# Antibody variants against a helix and strand surface of acylphosphatase

This site on bacterial acylphosphatase poses a mixed chemical problem. Charged side chains, nonpolar patches and exposed backbone lie close together across helices, a loop and neighbouring strands, so an antibody Fv has to cover the hydrocarbon while leaving the polar groups with partners. Nothing here is measured in an assay: all structures and effects on binding are a model's predictions.

Target sequence: MADRVRARIVVSGRVQGVAFRQSAADEGRRLGVKGWVRNLPDGRVEAEVEGERAAVGALVRWCHAGPPAARVDGVEVEWVDPAGDLGAFEIRF

Starting Fv: VH: EVQLVQSGAEVKKPGESLKISCKGSGYNFANHWYGWVRQMPGKGLEWMGDIYPSLSITYYSEKFKVQVTISADKSISTAYLQWSSLKASDTAMYYCARIRPGLGNAYAYWGQGTLVTVSS VL: DIVMTQTPLSLSVTPGQPASISCRSSQSVVNEYGRTYLHWYLQKPGQSPQLLIYEASKRYEGVPDRFSGSGSGTDFTLKISRVEAEDVGVYYCMQSLVTVVTFGQGTKVEIK

Here is the predicted structure of the unmutated complex.
């Protein structure tokens, strides 16, 4: 559909060790969003996601809050062209 | 620092159109949720809707979705609230607000308000 | 829409005495992961609303510790341990659990 979007998301704060990756993957799957999420060496969390515009928007809104134990200080989003090459939402290491 | 600066007060007549603005200063204007809140004279706060400019996704309160249009212009970091035909009952203060990350999607940043007066 | 009901709608308080404001939601404002999407705002006379308490019980930056929030599920309380003149205004609860945000009716707090 013409409404597909793709984003690179970087989340900062106390976001590692708080189930952020697992919760993001669960939320992405619930919304029908394809992609992946991983911890960065500097303590941030990175995701790349693709799906319907409304679903990706909802996932980005979720990232502003995160799971209960997270303290999110920032959410940076880069919008890129959809490529259709992402699989079911997974955690990468 | 995040700031939301709204356009100035308006005095209009019924039937006229109006577009009021909320200019954000800060990084990544387009990648945040901006809400509009109405307050009629002597009354409480009413959420009207919000926008995520990068995706042009808008959500409306059912009460307002046919009353107003919410939009944004990313190139000038500005969100808008617009009426095609004002009514006297549109007389109110209008606030824009932005979500701050990490606060459960609470609105932490607020504009100063735009007073709209609609009278014959 | 989730309906937010505040009680009382108006409150007159002697300076230095406590105040308590209740907010009830028509359905739970807690998500499946246990995060609470209930917030409190103060609108002082002539000013924009300002965030006081987020996620039911967390004080926003710069908010004095005489303000506290509590509650869960559908029932929430804002307390001011000792009301001061600067606390005059209208207090609102708000839920952000669902896409359509809703406010309570407001509670006007006055000094008598």
């Amino acid at each position: 559909m013409a409404d597909r979007v793709r984003a690179r998301i970087v989340v900062s704060g106390r976001v590692q060790g708080v189930a952020f990756r697992q919760s993001a993957a669960d939320e992405g799957r619930r919304l029908g969003v394809k992609g992946w999420v991983r911890n960065l060496p500097d303590g941030r969390v990175e995701a790349e996601v693709e799906g319907e515009r409304a679903a990706v928007g909802a996932l980005v809104r979720w990232c502003h809050a995160g799971p209960p134990a997270a303290r999110v200080d920032g959410v940076e989003v880069e919008w890129v062209d959809p490529a259709g090459d992402l699989g079911a939402f997974e955690i990468r290491f | 620092e995040v700031q939301l600066v709204q356009s100035g007060a308006e005095v209009k007549k019924p039937g006229e159109s109006l577009k009021i603005s909320c200019k954000g200063s800060g990084y990544n204007f387009a990648n945040h949720w901006y809400g509009w809140v109405r307050q009629m004279p002597g009354k409480g706060l009413e959420w009207m809707g919000d926008i995520y400019p990068s995706l042009s996704i808008t959500y409306y309160s059912e009460k307002f979705k046919v009353q107003v249009t919410i939009s944004a212009d990313k190139s000038i970091s500005t969100a808008y609230l617009q009426w095609s035909s004002l009514k006297a009952s549109d007389t109110a203060m209008y606030y824009c607000a932005r979500i701050r990350p990490g606060l459960g999607n609470a609105y932490a940043y607020w504009g100063q308000g735009t007073l709209v007066t609609v009278s014959s | 829409d989730i309906v937010m009901t505040q009680t009382p709608l108006s409150l007159s308080v002697t300076p230095g005495q406590p105040a308590s404001i209740s907010c009830r939601s028509s359905q739970s404002v807690v998500n499946e992961y246990g995060r609470t999407y209930l917030h409190w705002y103060l609108q002082k006379p002539g000013q924009s609303p300002q965030l006081l308490i987020y996620e039911a019980s967390k004080r926003y930056e710069g908010v004095p510790d005489r303000f506290s929030g509590s509650g869960s599920g559908t029932d929430f309380t804002l307390k001011i341990s000792r009301v001061e003149a600067e606390d005059v205004g209208v207090y609102y609860c708000m839920q952000s659990l669902v896409t359509v945000v809703t406010f309570g009716q407001g509670t006007k707090v006055e000094i008598k």

Numbering runs sequentially along each chain and follows no antibody scheme. Each trial is compared with the current lead, initially the starting Fv.

## Around the target's helices and strands

The first trial is heavy-chain P101R, in CDR-H3, where the proline rests against target His64. With P101R in place, predicted binding is weaker than for the current lead. The arginine cannot be placed reliably, so the cause is uncertain, though proline's rigid ring may help shape the loop against the helix.

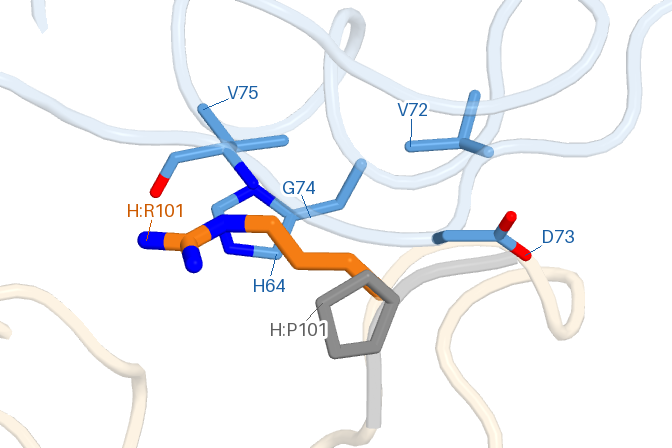
Heavy-chain P101R is laid onto the earlier design's pose near target His64 and Val72 to Val75, with the old side chain gray, the new one orange and target residues blue. These views use one predicted model apiece and draw its polar contacts as dashes; the description keeps to bonds found in a majority of the models.

Light-chain E32Y replaces a CDR-L1 glutamate lying near the like charge of target Glu27. The change is predicted to harm binding. The model leaves the tyrosine's position unresolved. Removing an apparent repulsion may also remove an attraction, since target Arg30 is nearby.

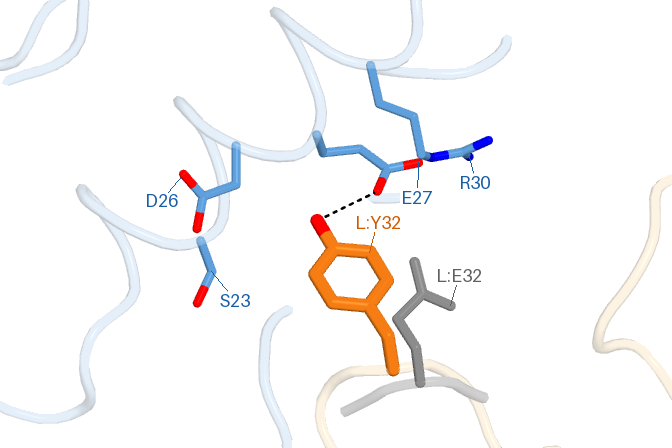
Light-chain E32Y is shown with target Ser23, Asp26, Glu27 and Arg30.

Heavy-chain S54R alters a CDR-H2 serine that touches and hydrogen-bonds to Trp79 on a target strand. Once S54R is introduced, the Fv is expected to become a weaker binder. No dependable arginine geometry emerges, but a charged group may be a poor match for this largely nonpolar patch.

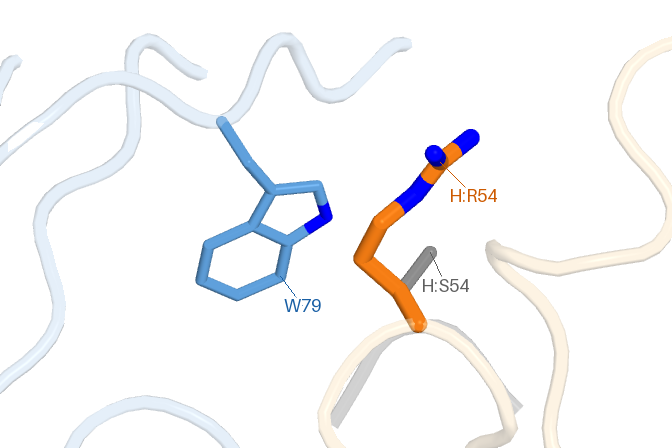
Heavy-chain S54R is shown beside target Trp79.

## The central helix and the loop beyond it

Heavy-chain W33F changes a CDR-H1 tryptophan lying against target Arg61. If the Fv acquires W33F, the modelled complex is much more stable. Phe33 meets target Val60, Arg61 and His64, suggesting that the smaller ring seats better on the helix. Elsewhere, light-chain Arg35 adds hydrogen bonds to the backbone of target Pro68 and Ala70, and light-chain Tyr37 reaches target Ala65. W33F is carried forward.

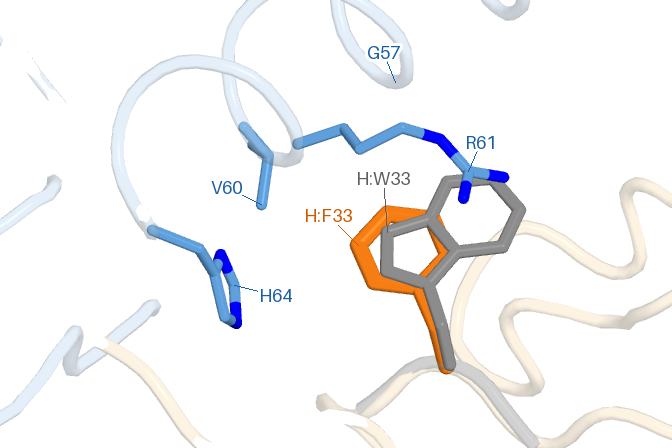
Heavy-chain W33F is shown with target Gly57, Val60, Arg61 and His64.

Heavy-chain I99Y replaces a CDR-H3 isoleucine that only grazes target Arg61 and His64. For this variant, predicted affinity declines sharply. Tyr99 hydrogen-bonds to target Arg61, while light-chain Arg35 loses its bond to the backbone of target Pro68. The bulkier ring probably disturbs the surrounding fit by more than its hydrogen bond repays.

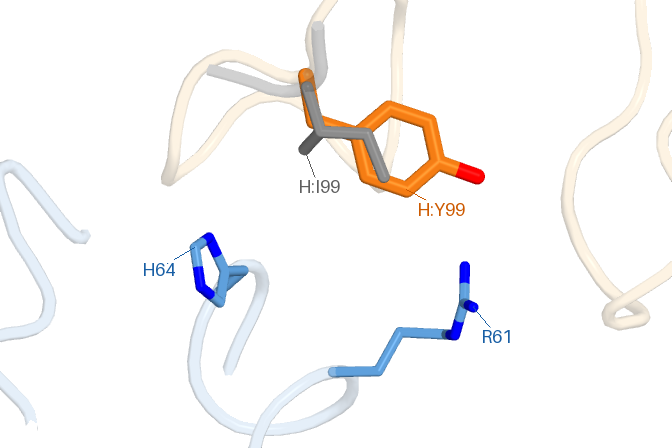
Heavy-chain I99Y is shown beside target Arg61 and His64.

Heavy-chain F33E exchanges the ring covering target Val60, Arg61 and His64 for an acid. With F33E in place, computed binding is far weaker than for the current lead. The glutamate has no well-defined placement. Any attraction to target Arg61 seems insufficient to replace nonpolar packing.

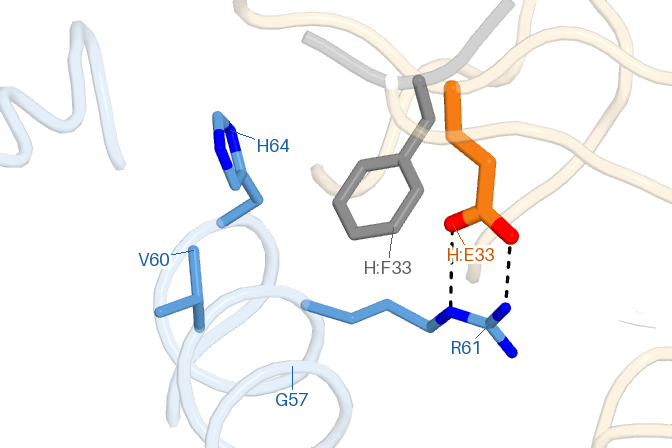
Heavy-chain F33E is shown with target Gly57, Val60, Arg61 and His64.

Heavy-chain G104W adds an indole where a CDR-H3 glycine brushes target Ala65. The model finds this very harmful to binding. Trp104 makes only glancing contact with target Ala65, Pro68 and Ala70. Despite some new packing elsewhere, light-chain Glu32 loses a salt bridge to target Arg30, and light-chain Tyr33 loses contacts with target Ser23 and the Glu27 backbone. The added bulk may displace CDR-L1.

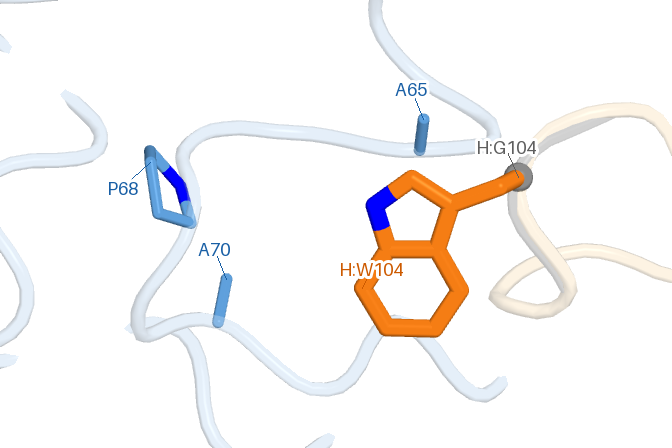
Heavy-chain G104W is shown near target Ala65, Pro68 and Ala70.

Heavy-chain D50Q neutralizes a CDR-H2 aspartate that forms a salt bridge with target Arg61. Once D50Q is introduced, the Fv is predicted to bind neither more tightly nor more weakly. Gln50 scarcely reaches that arginine, but heavy-chain Asn105 and the backbone of light-chain Ser96 now engage it, which may compensate. The current lead keeps Asp50.

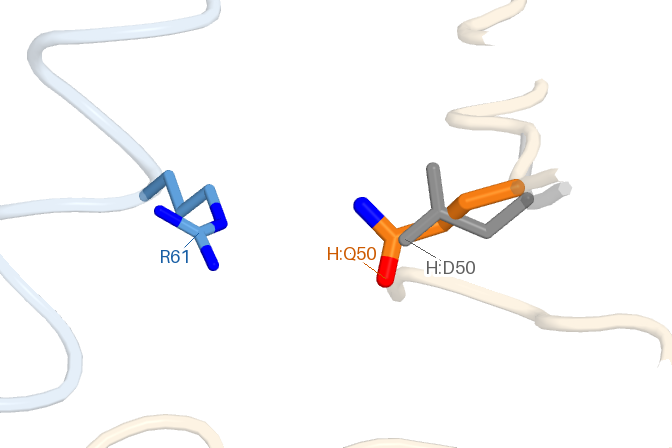
Heavy-chain D50Q is shown beside target Arg61.

Heavy-chain G102R changes a CDR-H3 glycine whose backbone hydrogen-bonds to the backbones of target His64 and Val72. If the Fv acquires G102R, the complex is expected to be far less stable. The arginine's position is uncertain. Such a close approach between main chains plausibly leaves little room for a long side chain.

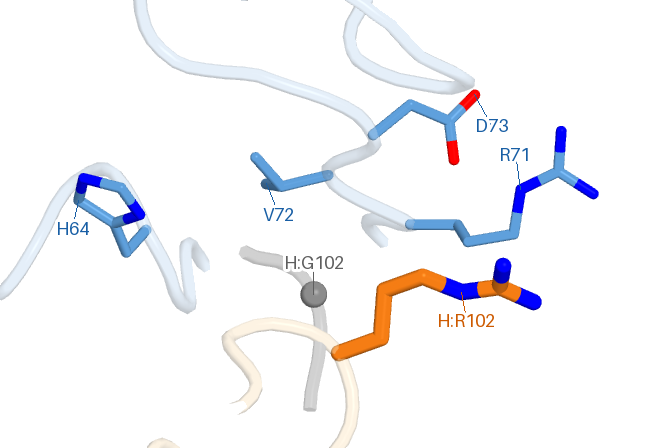
Heavy-chain G102R is shown with target His64, Arg71, Val72 and Asp73.

## The light-chain flank

Light-chain Y33R replaces a CDR-L1 tyrosine that lies against target Ser23, Glu27 and Trp62 and hydrogen-bonds to Glu27. For this variant, predicted affinity holds roughly steady. Arg33 hydrogen-bonds to target Ser23, touches Pro68 and forms a salt bridge with Asp26. Other contacts shift in both directions, including loss of the bridge from light-chain Glu32 to target Arg30. Gains and losses appear to cancel, and Tyr33 stays.

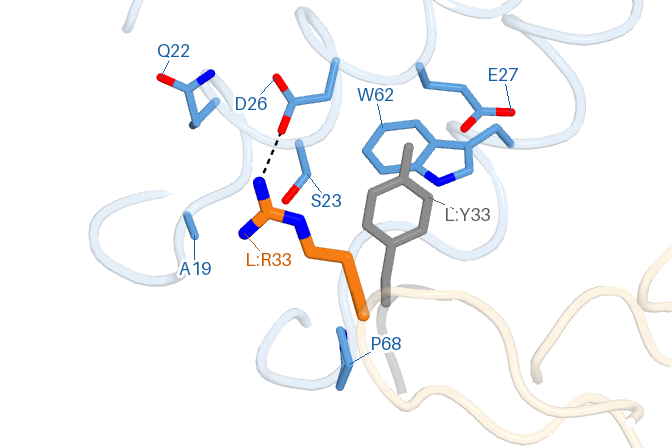
Light-chain Y33R is shown with target residues including Ser23, Asp26, Glu27, Trp62 and Pro68.

Light-chain Y37M changes the CDR-L1 tyrosine resting on target Ala65. With Y37M in place, modelled binding is weaker than for the current lead. Met37 makes no lasting target contact, and light-chain Arg35 gains packing on target Pro67 but loses its bond to the Gly66 backbone. A flat, rigid ring may support this corner better than a flexible chain.

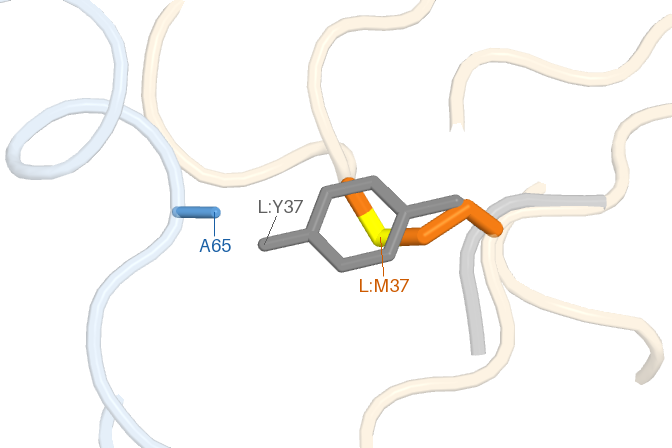
Light-chain Y37M is shown beside target Ala65.

## The heavy-chain loops across helix and strand

Heavy-chain F33Y adds a hydroxyl to the ring contacting target Val60, Arg61 and His64. The change is predicted to be strongly harmful to binding. The tyrosine hydrogen-bonds to the backbone of target Gly57 and Arg61 but gives up Val60, and some light-chain contacts disappear. Accommodating the hydroxyl likely shifts the ring off its nonpolar seat.

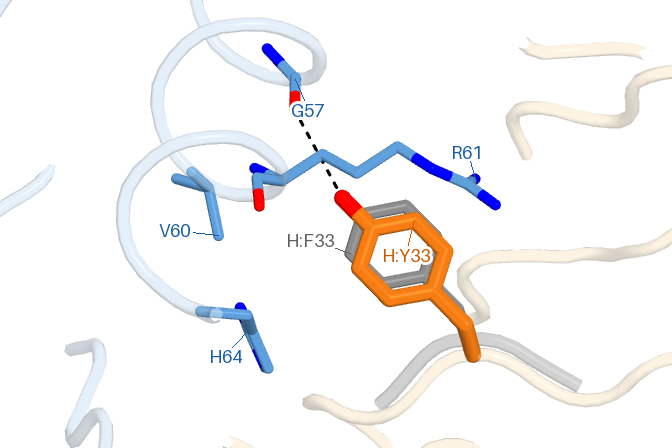
Heavy-chain F33Y is shown with target Gly57, Val60, Arg61 and His64.

Heavy-chain S54L replaces the serine that touches and hydrogen-bonds to target Trp79. Once S54L is introduced, the Fv becomes a tighter binder in the model. Leu54 lies along target Val77, Glu78 and Trp79. Heavy-chain Tyr52 shifts from target Trp79 to Val77, and heavy-chain Tyr59 gains bonds to the backbone of target Ala54 and Ala58. Nonpolar coverage of the strand apparently outweighs the lost hydrogen bonds to Trp79. S54L joins the current lead.

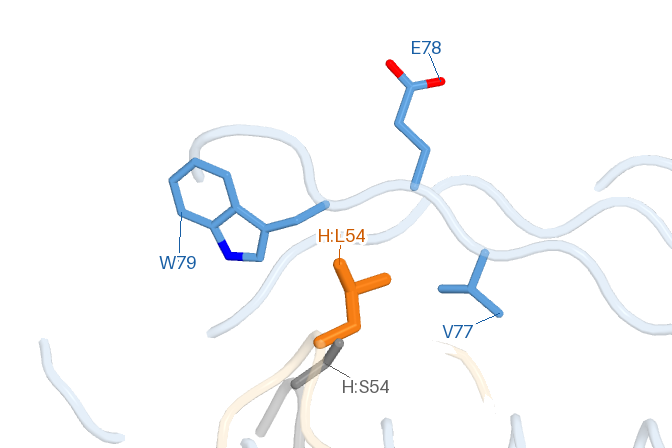
Heavy-chain S54L is shown along target Val77, Glu78 and Trp79.

Heavy-chain I57V shortens a CDR-H2 isoleucine that leans on target Arg53. If the Fv acquires I57V, the computed complex is more stable. Val57 keeps that contact, while light-chain Tyr33 reaches target Asp26 and light-chain Glu32 loses its bridge to target Arg30. These contacts do not clearly explain the gain. I57V is carried forward.

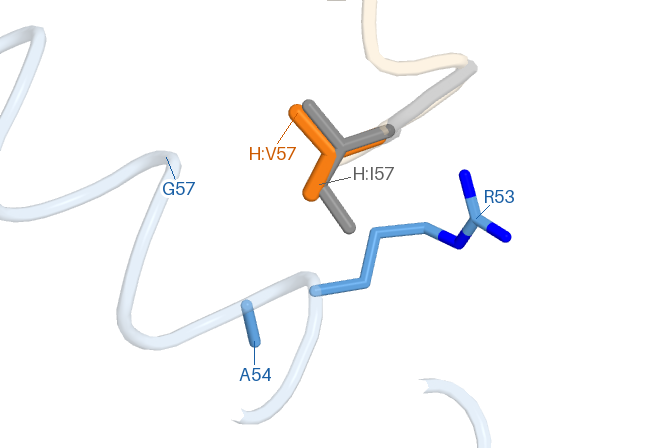
Heavy-chain I57V is shown with target Arg53, Ala54 and Gly57.

Heavy-chain G102K replaces the glycine that, in the current lead, bonds backbone to backbone with target His64. For this variant, predicted affinity declines steeply. Lys102 bonds to the backbone of target Val72 instead, and heavy-chain Asn31 and Tyr52 lose their hold on target Val77. As with arginine, crowding or altered loop shape is plausible, although positive charge could also contribute.

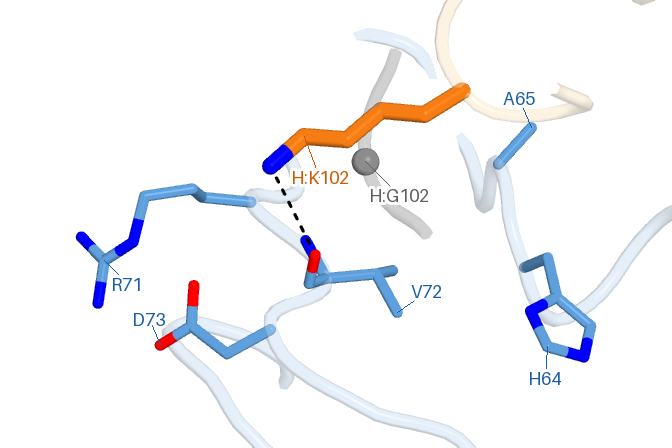
Heavy-chain G102K is shown with target His64, Ala65 and Arg71 to Asp73.

## The whole interface

The best design overall is heavy-chain W33F+S54L+I57V, predicted to bind far better than the start, with a confidently modelled interface.

Final Fv: VH: EVQLVQSGAEVKKPGESLKISCKGSGYNFANHFYGWVRQMPGKGLEWMGDIYPLLSVTYYSEKFKVQVTISADKSISTAYLQWSSLKASDTAMYYCARIRPGLGNAYAYWGQGTLVTVSS VL: DIVMTQTPLSLSVTPGQPASISCRSSQSVVNEYGRTYLHWYLQKPGQSPQLLIYEASKRYEGVPDRFSGSGSGTDFTLKISRVEAEDVGVYYCMQSLVTVVTFGQGTKVEIK

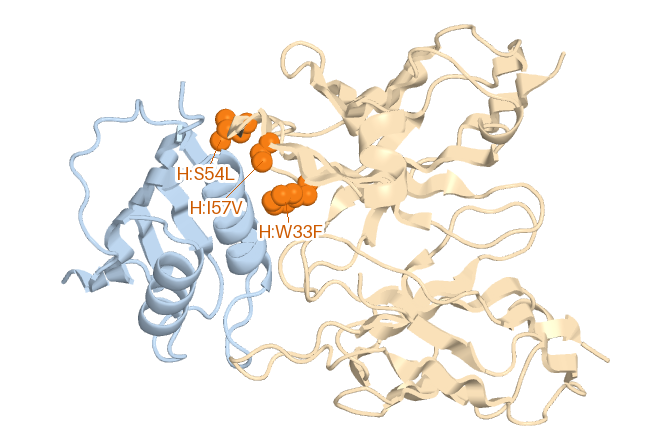
The final complex shows the target in pale blue and the Fv in pale orange, with the side chains of heavy-chain W33F+S54L+I57V as orange spheres.

The predictions favor well-fitted nonpolar side chains on the heavy chain: phenylalanine at 33 against target Val60, Arg61 and His64, leucine at 54 along the strand, and valine at 57 against target Arg53. They also favor keeping heavy-chain Ile99, Pro101, Gly102 and Gly104, so that CDR-H3 can approach target His64 closely.

On the light chain, Arg35 supplies hydrogen bonds to the target loop's backbone, Tyr37 covers target Ala65, and glutamate is preferred over tyrosine at 32. Heavy-chain 50 tolerates glutamine, and light-chain 33 tolerates arginine.

The changes to avoid, by these predictions, are bulky or long basic replacements at the tested CDR-H3 positions, arginine at heavy-chain 54, and an acid, a hydroxyl or a larger ring at heavy-chain 33. An added hydrogen bond appears to be worth little here when it disturbs the surrounding fit.